# A minibinder against an Okeania tetratricopeptide repeat protein

A tryptophan, with its broad indole ring, stood out on one helix of a site rich in aromatic side chains. The site belonged to our target, a tetratricopeptide repeat protein from an unclassified Okeania, and the sequence used may be just one domain of it.

Here is the target: MRRFALYQESLQACDKVLEINPNAYWAWNVRGNVLNSLMRIEEALESYNKSLEIKPDYYYAWNGRCWAFNDLQKYQEALNSCDKAIEIAPNSVWPWNNRGVSLQGLKRYDEALDSFDKAIEIDPNNQKAINNRKELLDNFKQKL

And here is the starting binder, 64 residues long: MDDEFFDDLSAADLERRLEAAAREYKRTRSPEDLVRIANLAIALGQKVAGDPADYMREGLRKVE

The two are predicted to dock like this:
């Protein structure tokens, strides 16, 4: 099965689940994640917002908004969404890693490093956080 | 399927859950099971810095 077809089938499956149960906030969040992976970011934001309409403290969807805004390079909006996810679930790896990306985009490099360090502290085996921290430090070396 | 919080699961645990969900999907063909596969693949990709579609394809293949 081809990659694009798998994402399209997953999107159709989300829509079928939501047709039966429109209040399935977790399915709205997965729909957002699939759309974001397809680079349909505005539609992803609509899905995350629907998830949060149903369950405002669903930190996965706040993290999804952060991820989507980072992809749009709207780093302040991303930071705001990540901080909300962290307020709800301070020991979750994903918002700390995405917060680091947001802060790096805002050129707040010391705070970005602190956020990646926090993500790695929570899960030392999270390869995405490790890679992001390394990329941040490599960019500092190039600027020297 | 209401709360799928995967923050404390290892990559191996996520892979095992993905394989189980793929097995159920092959049995049921339920849209809910495919959504579960996608959700687990996205979590795994975020943990190991990989593409969720690769993990969905591999999980579905392994249970054939």
């Amino acid at each position: 099965m081809r990659r694009f077809a798998l994402y399209q089938e997953s999107l159709q499956a989300c829509d079928k689940v939501l047709e039966i149960n429109p209040n399935a906030y977790w399915a709205w969040n997965v729909r957002g994640n699939v759309l974001n992976s397809l680079m349909r970011i505005e539609e992803a934001l609509e899905s995350y917002n629907k998830s949060l309409e149903i369950k405002p403290d669903y930190y996965y969807a706040w993290n999804g908004r952060c991820w989507a805004f980072n992809d749009l390079q709207k780093y302040q909006e991303a930071l705001n969404s990540c901080d909300k996810a962290i307020e709800i679930a301070p020991n979750s790896v994903w918002p700390w890693n995405n917060r680091g990306v947001s802060l790096q985009g805002l050129k707040r490099y010391d705070e970005a490093l602190d956020s990646f360090d926090k993500a790695i502290e929570i899960d030392p085996n999270n390869q995405k956080a490790i890679n992001n921290r390394k990329e941040l430090l490599d960019n500092f070396k190039q600027k020297l | 399927m209401d709360d799928e919080f995967f923050d404390d699961l290892s990559a191996a645990d996520l892979e095992r859950r993905l394989e189980a969900a793929a097995r159920e999907y092959k049995r049921t063909r339920s849209p809910e099971d495919l959504v579960r596969i996608a959700n687990l693949a996205i979590a795994l990709g975020q943990k190991v810095a990989g593409d969720p579609a690769d993990y969905m394809r591999e999980g579905l293949r392994k249970v054939e």

That tryptophan was the target's Trp94. The binder's second helix ran from target Ala13 and Val17, past Asn33, to Trp94 and Asp123. Its opening loop lay along target Trp26, Tyr59 and Tyr60, and its third helix met target Arg3, Leu6 and Tyr7.

Every structure and every effect on binding here was computed, and none was measured. Each round made replacements in the parent, meaning the best binder up to that point.

Round 1. We begin with threonine in place of Asp2, asparagine in place of Asp7, alanine in place of Val48 and tyrosine in place of Leu60, a set predicted to impair binding severely. In the opening loop, Asp7 had hydrogen-bonded to target Tyr59 and Ser92. Asparagine gave up those bonds and rested against target Tyr60 and Trp94, while the neighbouring binder backbone lost its bond to Tyr60. The other replaced positions had little or no contact before or after. Losing the carboxylate, a good acceptor for hydroxyl groups, may have loosened the loop, but it was not tested alone. The starting design remained the parent.

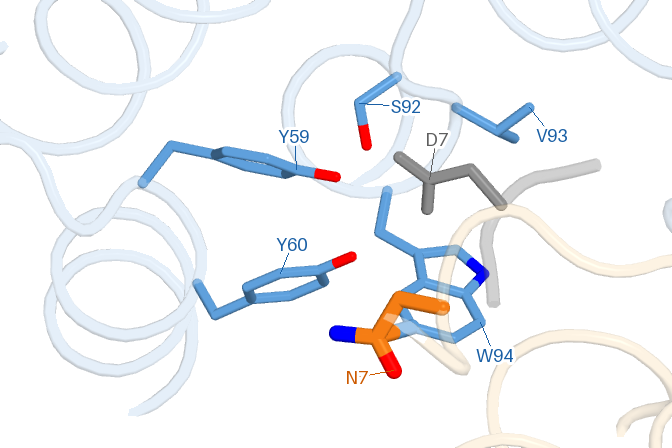
Asparagine (orange) in place of binder Asp7 (gray), with target Tyr59, Tyr60, Ser92 and Trp94 in blue. Throughout, dashed lines are the polar contacts of just the one model drawn; a bond that most other predictions lack is treated as absent in the text.

Round 2. Asparagine in place of Ala38, together with arginine in place of Lys47, was predicted to impair binding greatly. Both sat on the second helix. Ala38 had grazed target Ser10 and Val30, and Lys47 had formed a salt bridge with target Asp123 and a bond between its backbone and that of target Gln127. The variant could not be placed reliably, so crowding at the alanine's position and a disturbed charge pair were only possible explanations.

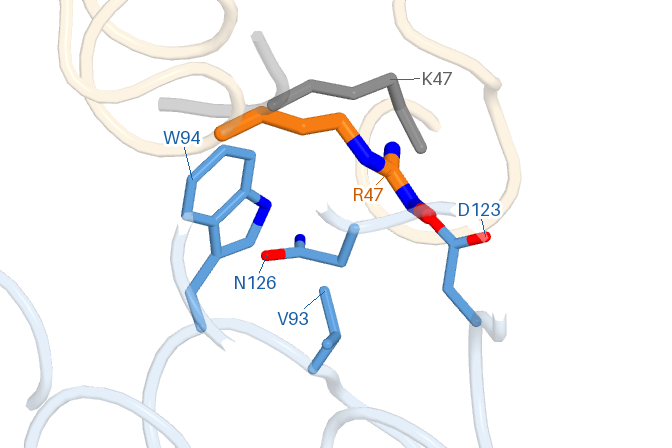
Arginine in place of binder Lys47, with target Val93, Trp94, Asp123 and Asn126.

Round 3. Tyrosine in place of Phe6 left predicted binding about the same. This loop residue had bonded to target Tyr60 through its backbone, whereas the tyrosine only brushed it. The added hydroxyl found no steady partner, and the parent was kept.

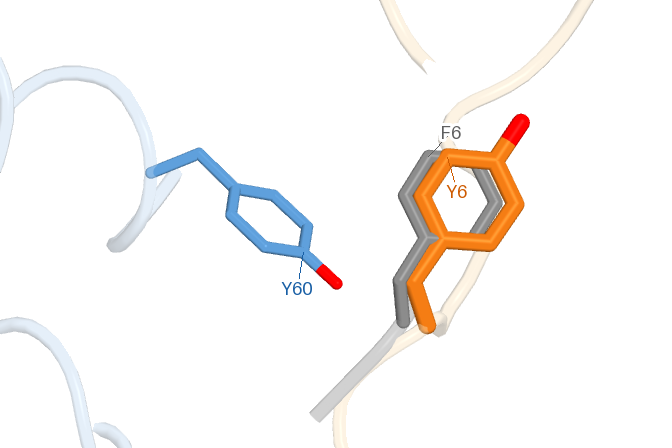
Tyrosine in place of binder Phe6, with target Tyr60.

Round 4. Next came phenylalanine in place of Met1 and tyrosine in place of Asp54, which were predicted to impair binding. Phenylalanine lay against target Trp26, as methionine had. On the third helix, Asp54 had paired with target Arg3, and the uncharged tyrosine made no lasting contact. The binder also shifted, bringing its Pro52 against target Trp67 and Trp94 and losing the backbone bond to target Gln127. The missing salt bridge was a plausible cause, though the two replacements were never separated.

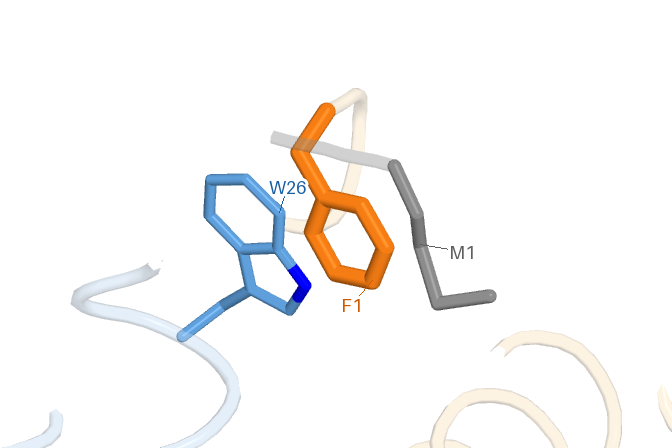
Phenylalanine in place of binder Met1, with target Trp26.

Round 5. With threonine in place of Ala38, phenylalanine in place of Asn39, arginine in place of Gln46 and alanine in place of Pro52, predicted binding hardly moved. Threonine settled against target Ser10 and Val30 and hydrogen-bonded to the serine. Phenylalanine kept the contact with target Val30, arginine kept that with target Trp94, and alanine sat more closely on target Tyr7 than proline had. The opening loop traded some contacts for others. Gains and losses may have cancelled, and the set was not carried forward.

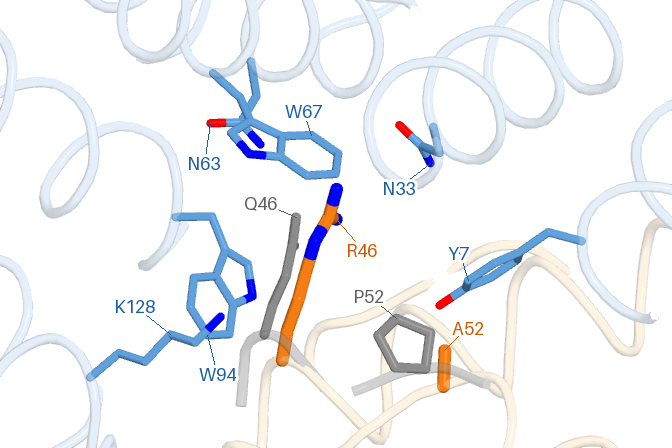
Arginine in place of binder Gln46 and alanine in place of Pro52, with target Tyr7, Trp67, Trp94 and Lys128.

Round 6. Leucine in place of Ala43 made no appreciable difference to predicted binding. From the second helix, alanine had only just reached target Trp94, while the larger leucine lay against both that ring and target Tyr60. Binder Ile42 also gained target Trp67. Why the extra hydrophobic contact brought no benefit was unclear, and the parent stayed.

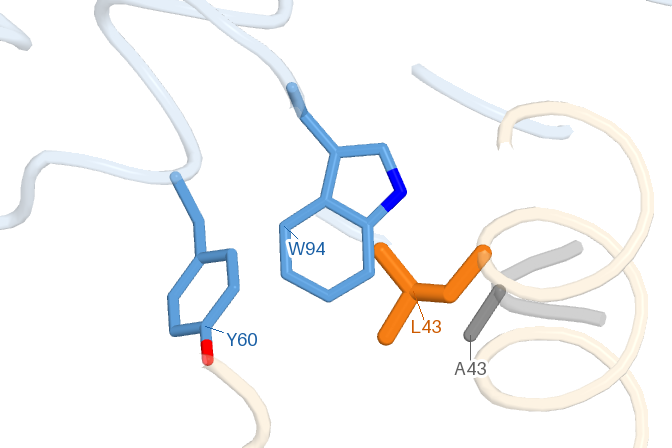
Leucine in place of binder Ala43, with target Tyr60 and Trp94.

Round 7. Tryptophan in place of Glu32 and serine in place of Leu60 were predicted to impair binding sharply. Early in the second helix, tryptophan kept glutamate's contact with target Val17 and added target Trp26. On the third helix, serine lost leucine's faint touch on target Leu6. Those contacts hardly explained so large a drop. Perhaps the leucine helped hold the binder's own helices together, which a small polar residue would do poorly.

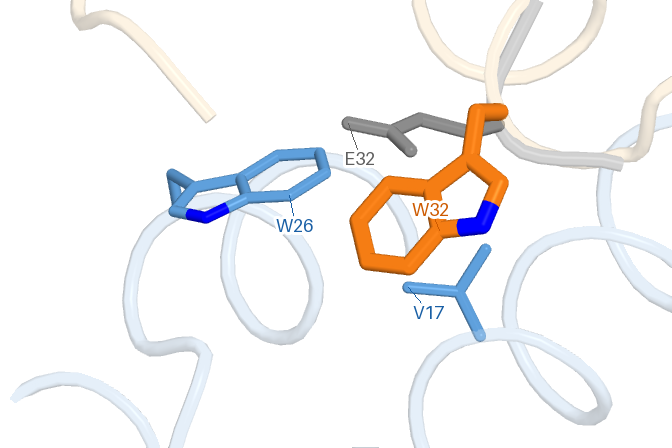
Tryptophan in place of binder Glu32, with target Val17 and Trp26.

Round 8. Aspartate in place of Glu32, paired with glutamine in place of Ala38, was predicted to impair binding severely. The old residues had faced target Val17, Ser10 and Val30, and the variant had no dependable arrangement to compare. Threonine had been tolerated at binder position 38, while both amides appeared in much poorer designs. That suggested limited room, although each came with other replacements.

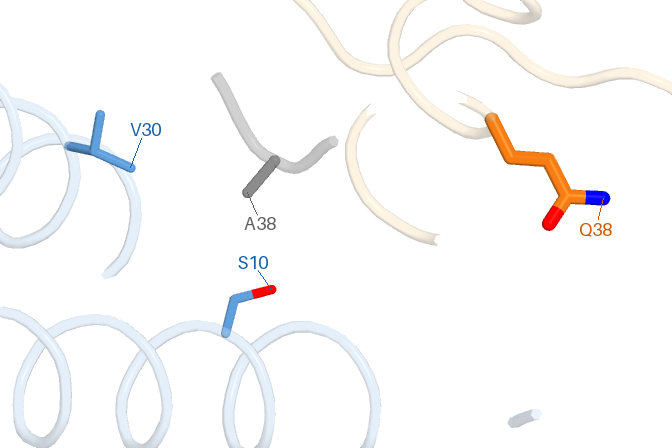
Glutamine in place of binder Ala38, laid onto the parent's pose, with target Ser10 and Val30.

Round 9. For leucine in place of Pro31 and lysine in place of Asn39, the prediction was greatly impaired binding. Along the second helix, Pro31 had rested on target Ala13 and Lys16, and Asn39 on target Val30. No trustworthy complex emerged. A charge beside that valine may have been less welcome than the earlier phenylalanine, or the helix may have needed its rigid proline.

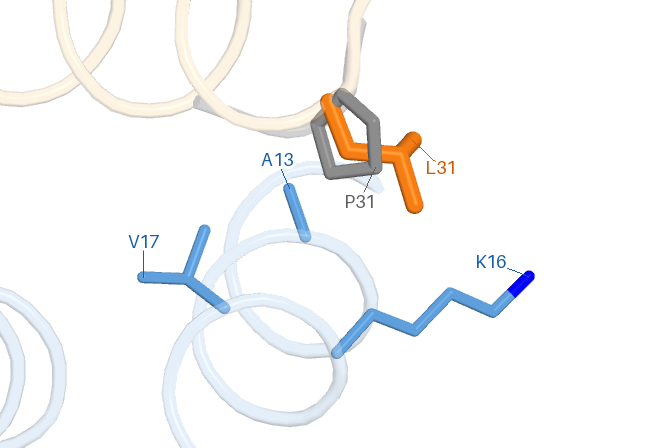
Leucine in place of binder Pro31, with target Ala13, Lys16 and Val17.

Round 10. Serine in place of Asp7, valine in place of Ile42, glutamine in place of Lys47 and valine in place of Asp54 were together predicted to impair binding heavily. Serine lost the hydrogen bonds to target Tyr59 and Ser92. Glutamine lay on target Trp94 with no salt bridge to Asp123, and binder Val54 lost the pairing with target Arg3. Binder Val42 kept target Asn33 and added Trp67. Removing charged anchors across the interface probably mattered, but their shares could not be told apart.

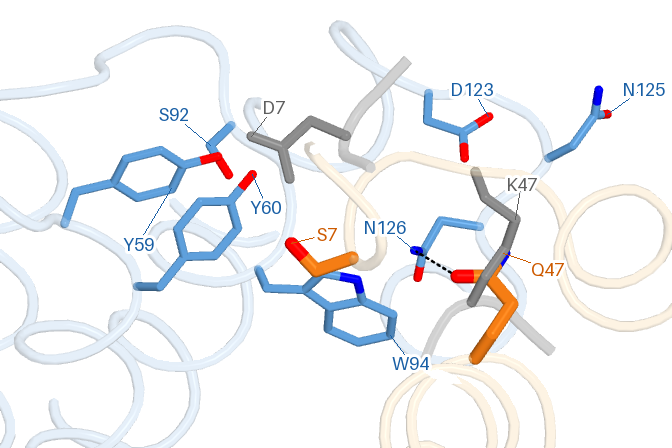
Glutamine in place of binder Lys47 and serine in place of Asp7, with target Tyr59, Ser92, Trp94 and Asp123.

Round 11. Glutamate in place of Asp51 was predicted to improve binding, and this variant became the parent. In the loop before the third helix, aspartate had leaned on target Arg3, formed a salt bridge with it and hydrogen-bonded to target Tyr7. Glutamate kept the packing and the hydrogen bond but lost the salt bridge, so the contacts did not explain the gain. Its extra methylene may have allowed a more relaxed fit.

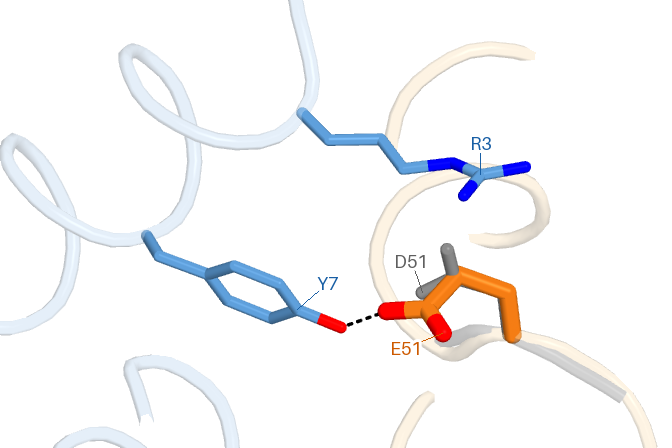
Glutamate in place of binder Asp51, with target Arg3 and Tyr7.

Round 12. Arginine in place of Ile42, serine in place of Gln46, glycine in place of Ala49 and leucine in place of Glu51 were predicted to impair binding drastically. In the parent, these residues had met the target at Asn33, at Trp94, at Lys128, and at Arg3 and Tyr7, respectively. The variant found no convincing position. With the second helix and the following loop altered together, no single replacement could be blamed.

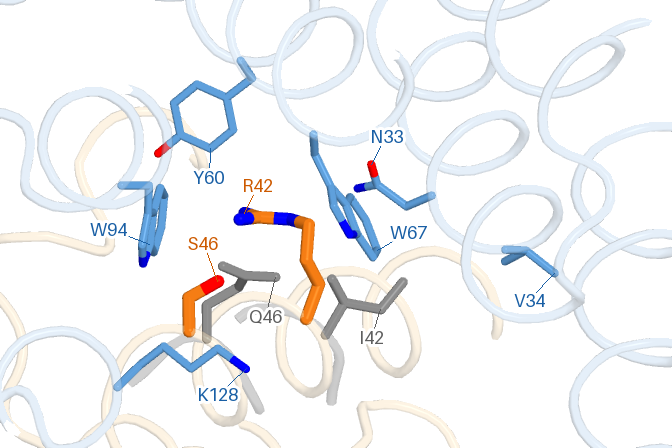
Serine in place of binder Gln46 and arginine in place of Ile42, with target Asn33, Val34, Trp67 and Trp94.

Round 13. Tyrosine in place of Ile42, with alanine in place of Gln46, was predicted to impair binding. The binder adopted a different pose. Where isoleucine had touched target Asn33, tyrosine also reached target Tyr7 and Val34. Alanine lacked glutamine's contact with target Trp94, and its backbone bonded to target Tyr7 instead. Losing the hold on the tryptophan may have let the helix move.

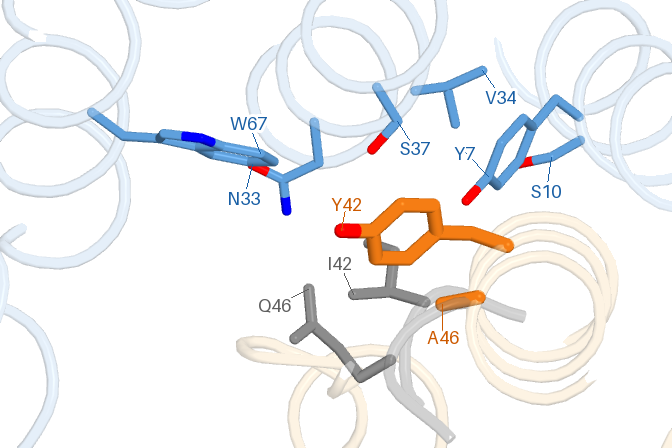
Tyrosine in place of binder Ile42 and alanine in place of Gln46, with the parent laid onto the new pose beside target Tyr7, Asn33 and Val34.

Round 14. Proline in place of Asp2, with tyrosine in place of Ile42, was predicted to improve binding, and both were carried forward. Proline lay against target Trp26, where aspartate had found no steady partner. Tyrosine kept the contact with target Asn33, added Val34 and Trp67, and hydrogen-bonded to target Ser37 and the backbone of Asn33. A ring tipped with a hydroxyl seemed well suited to this partly polar patch. Binder Gln46, retained this time, gained a backbone bond to target Asn126. Either replacement, or both, could have supplied the gain.

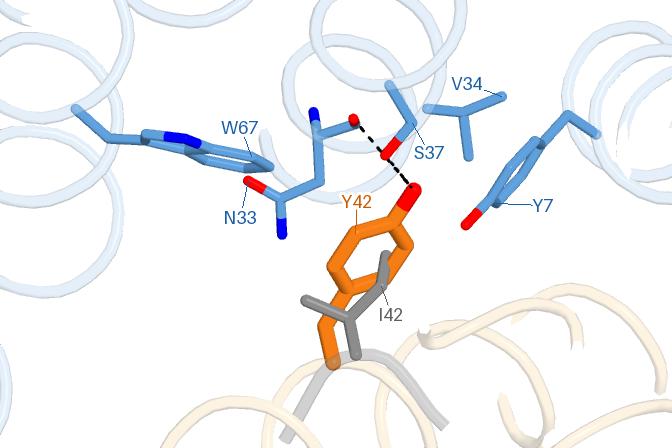
Tyrosine in place of binder Ile42, with target Asn33, Val34, Ser37 and Trp67.

Round 15. Tyrosine in place of Arg36 was predicted to impair binding greatly. Neither residue at this second-helix position made steady contact with the target. Elsewhere, binder Asp7 lost a hydrogen bond to target Trp94, and binder Tyr42 lost touch with target Val34. The effect was presumably indirect, perhaps through the binder's fold or charge, and the contacts left its size unexplained.

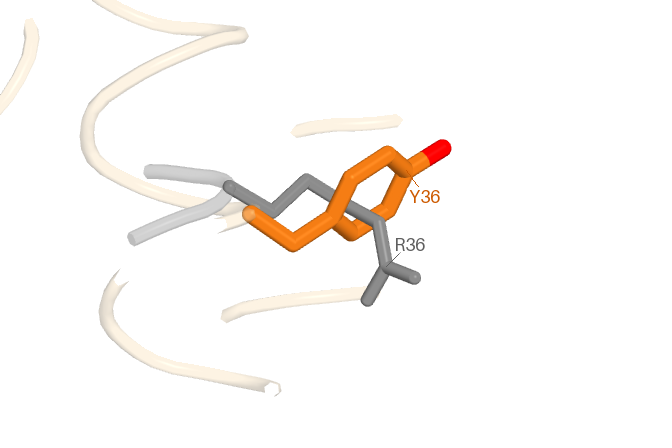
Tyrosine in place of binder Arg36, with no target residue near enough to be drawn.

Round 16. Alanine in place of Gln46, on its own, was predicted to impair binding severely. Glutamine had lain against target Trp94 while its backbone bonded to target Asn126, and without it the binder could not be positioned with confidence. Arginine had kept the tryptophan contact in round 5, whereas serine and alanine appeared only in poorer designs. We can infer that this position favoured a side chain long enough to lie along the indole.

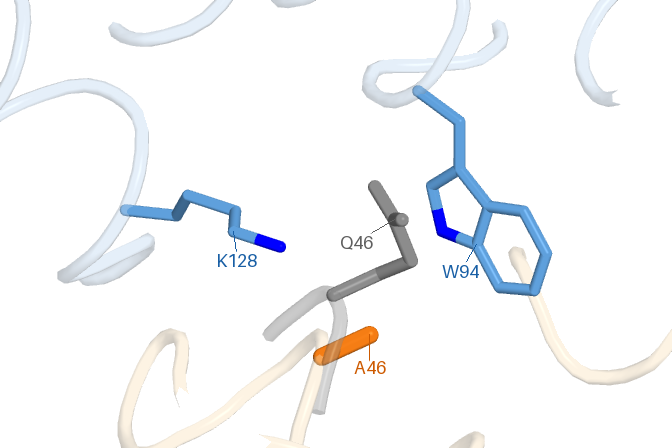
Alanine in place of binder Gln46, laid onto the parent's pose, with target Trp94 and Lys128.

Round 17. Proline in place of Phe5, leucine in place of Phe6, glycine in place of Ala49 and alanine in place of Pro52 were predicted to improve binding, and all were kept. Proline skimmed target Tyr60 as phenylalanine had, and leucine preserved both the backbone bond to Tyr60 and the contact with target Trp94. Glycine gave up most of the contact with target Gln127 and Lys128. Alanine gained a backbone hydrogen bond to target Tyr7, plausibly because it has the amide hydrogen that proline lacks. Binder Asp7 gained a bond to target Tyr60 and lost its bond to Trp94. The credit belonged to the set as a whole.

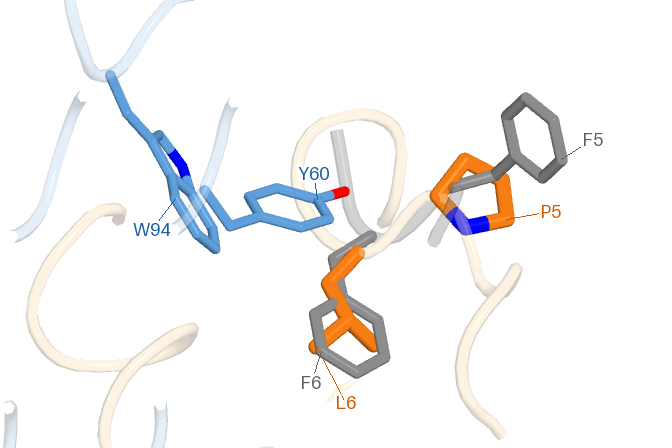
Leucine in place of binder Phe6 and proline in place of Phe5, with target Tyr60 and Trp94.

That design was the best overall, and was predicted to bind far better than the start. It carried Glu51 from round 11, Pro2 and Tyr42 from round 14, and Pro5, Leu6, Gly49 and Ala52 from round 17, and its interface was modelled with confidence.

Here is its sequence: MPDEPLDDLSAADLERRLEAAAREYKRTRSPEDLVRIANLAYALGQKVGGEAADYMREGLRKVE

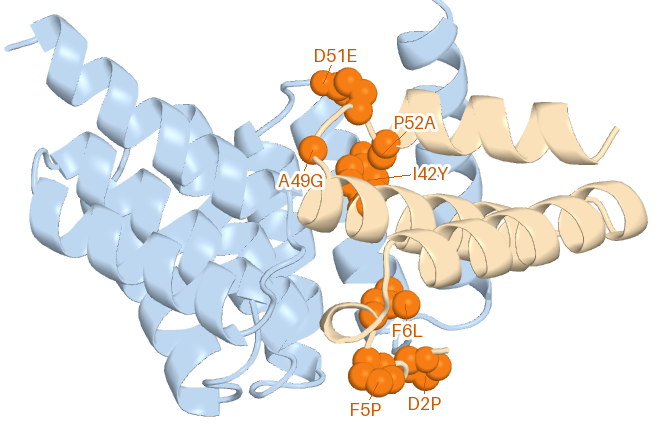
The whole final complex, with the target in pale blue, the binder in pale orange and the side chains that differ from the start as orange spheres.

So what did this target want from a binder? Along the second helix, the predictions favoured nonpolar residues at binder positions 31, 34 and 35, around target Ala13, and a small residue at 38. They favoured tyrosine at 42, offering both a ring and a hydroxyl to target Asn33, Val34, Ser37 and Trp67. Beyond it, they favoured a long side chain such as glutamine at 46 against target Trp94, and lysine at 47 opposite target Asp123.

On the flanks, the best predicted design had proline at binder position 2 against target Tyr25 and Trp26, and aspartate at 7 among the hydroxyls of target Tyr59, Tyr60 and Ser92. Facing target Arg3 and Tyr7, it had glutamate at 51, aspartate at 54 and a backbone free to hydrogen-bond at 52. Of these preferences, only those at 46 and 51 were isolated by single replacements.

The predictions argued most directly against cutting binder Gln46 down to alanine or putting tyrosine in place of Arg36, even though that arginine had no steady target contact. More tentatively, they argued against amide side chains at binder position 38 and against removing the charges at 7, 47 and 54.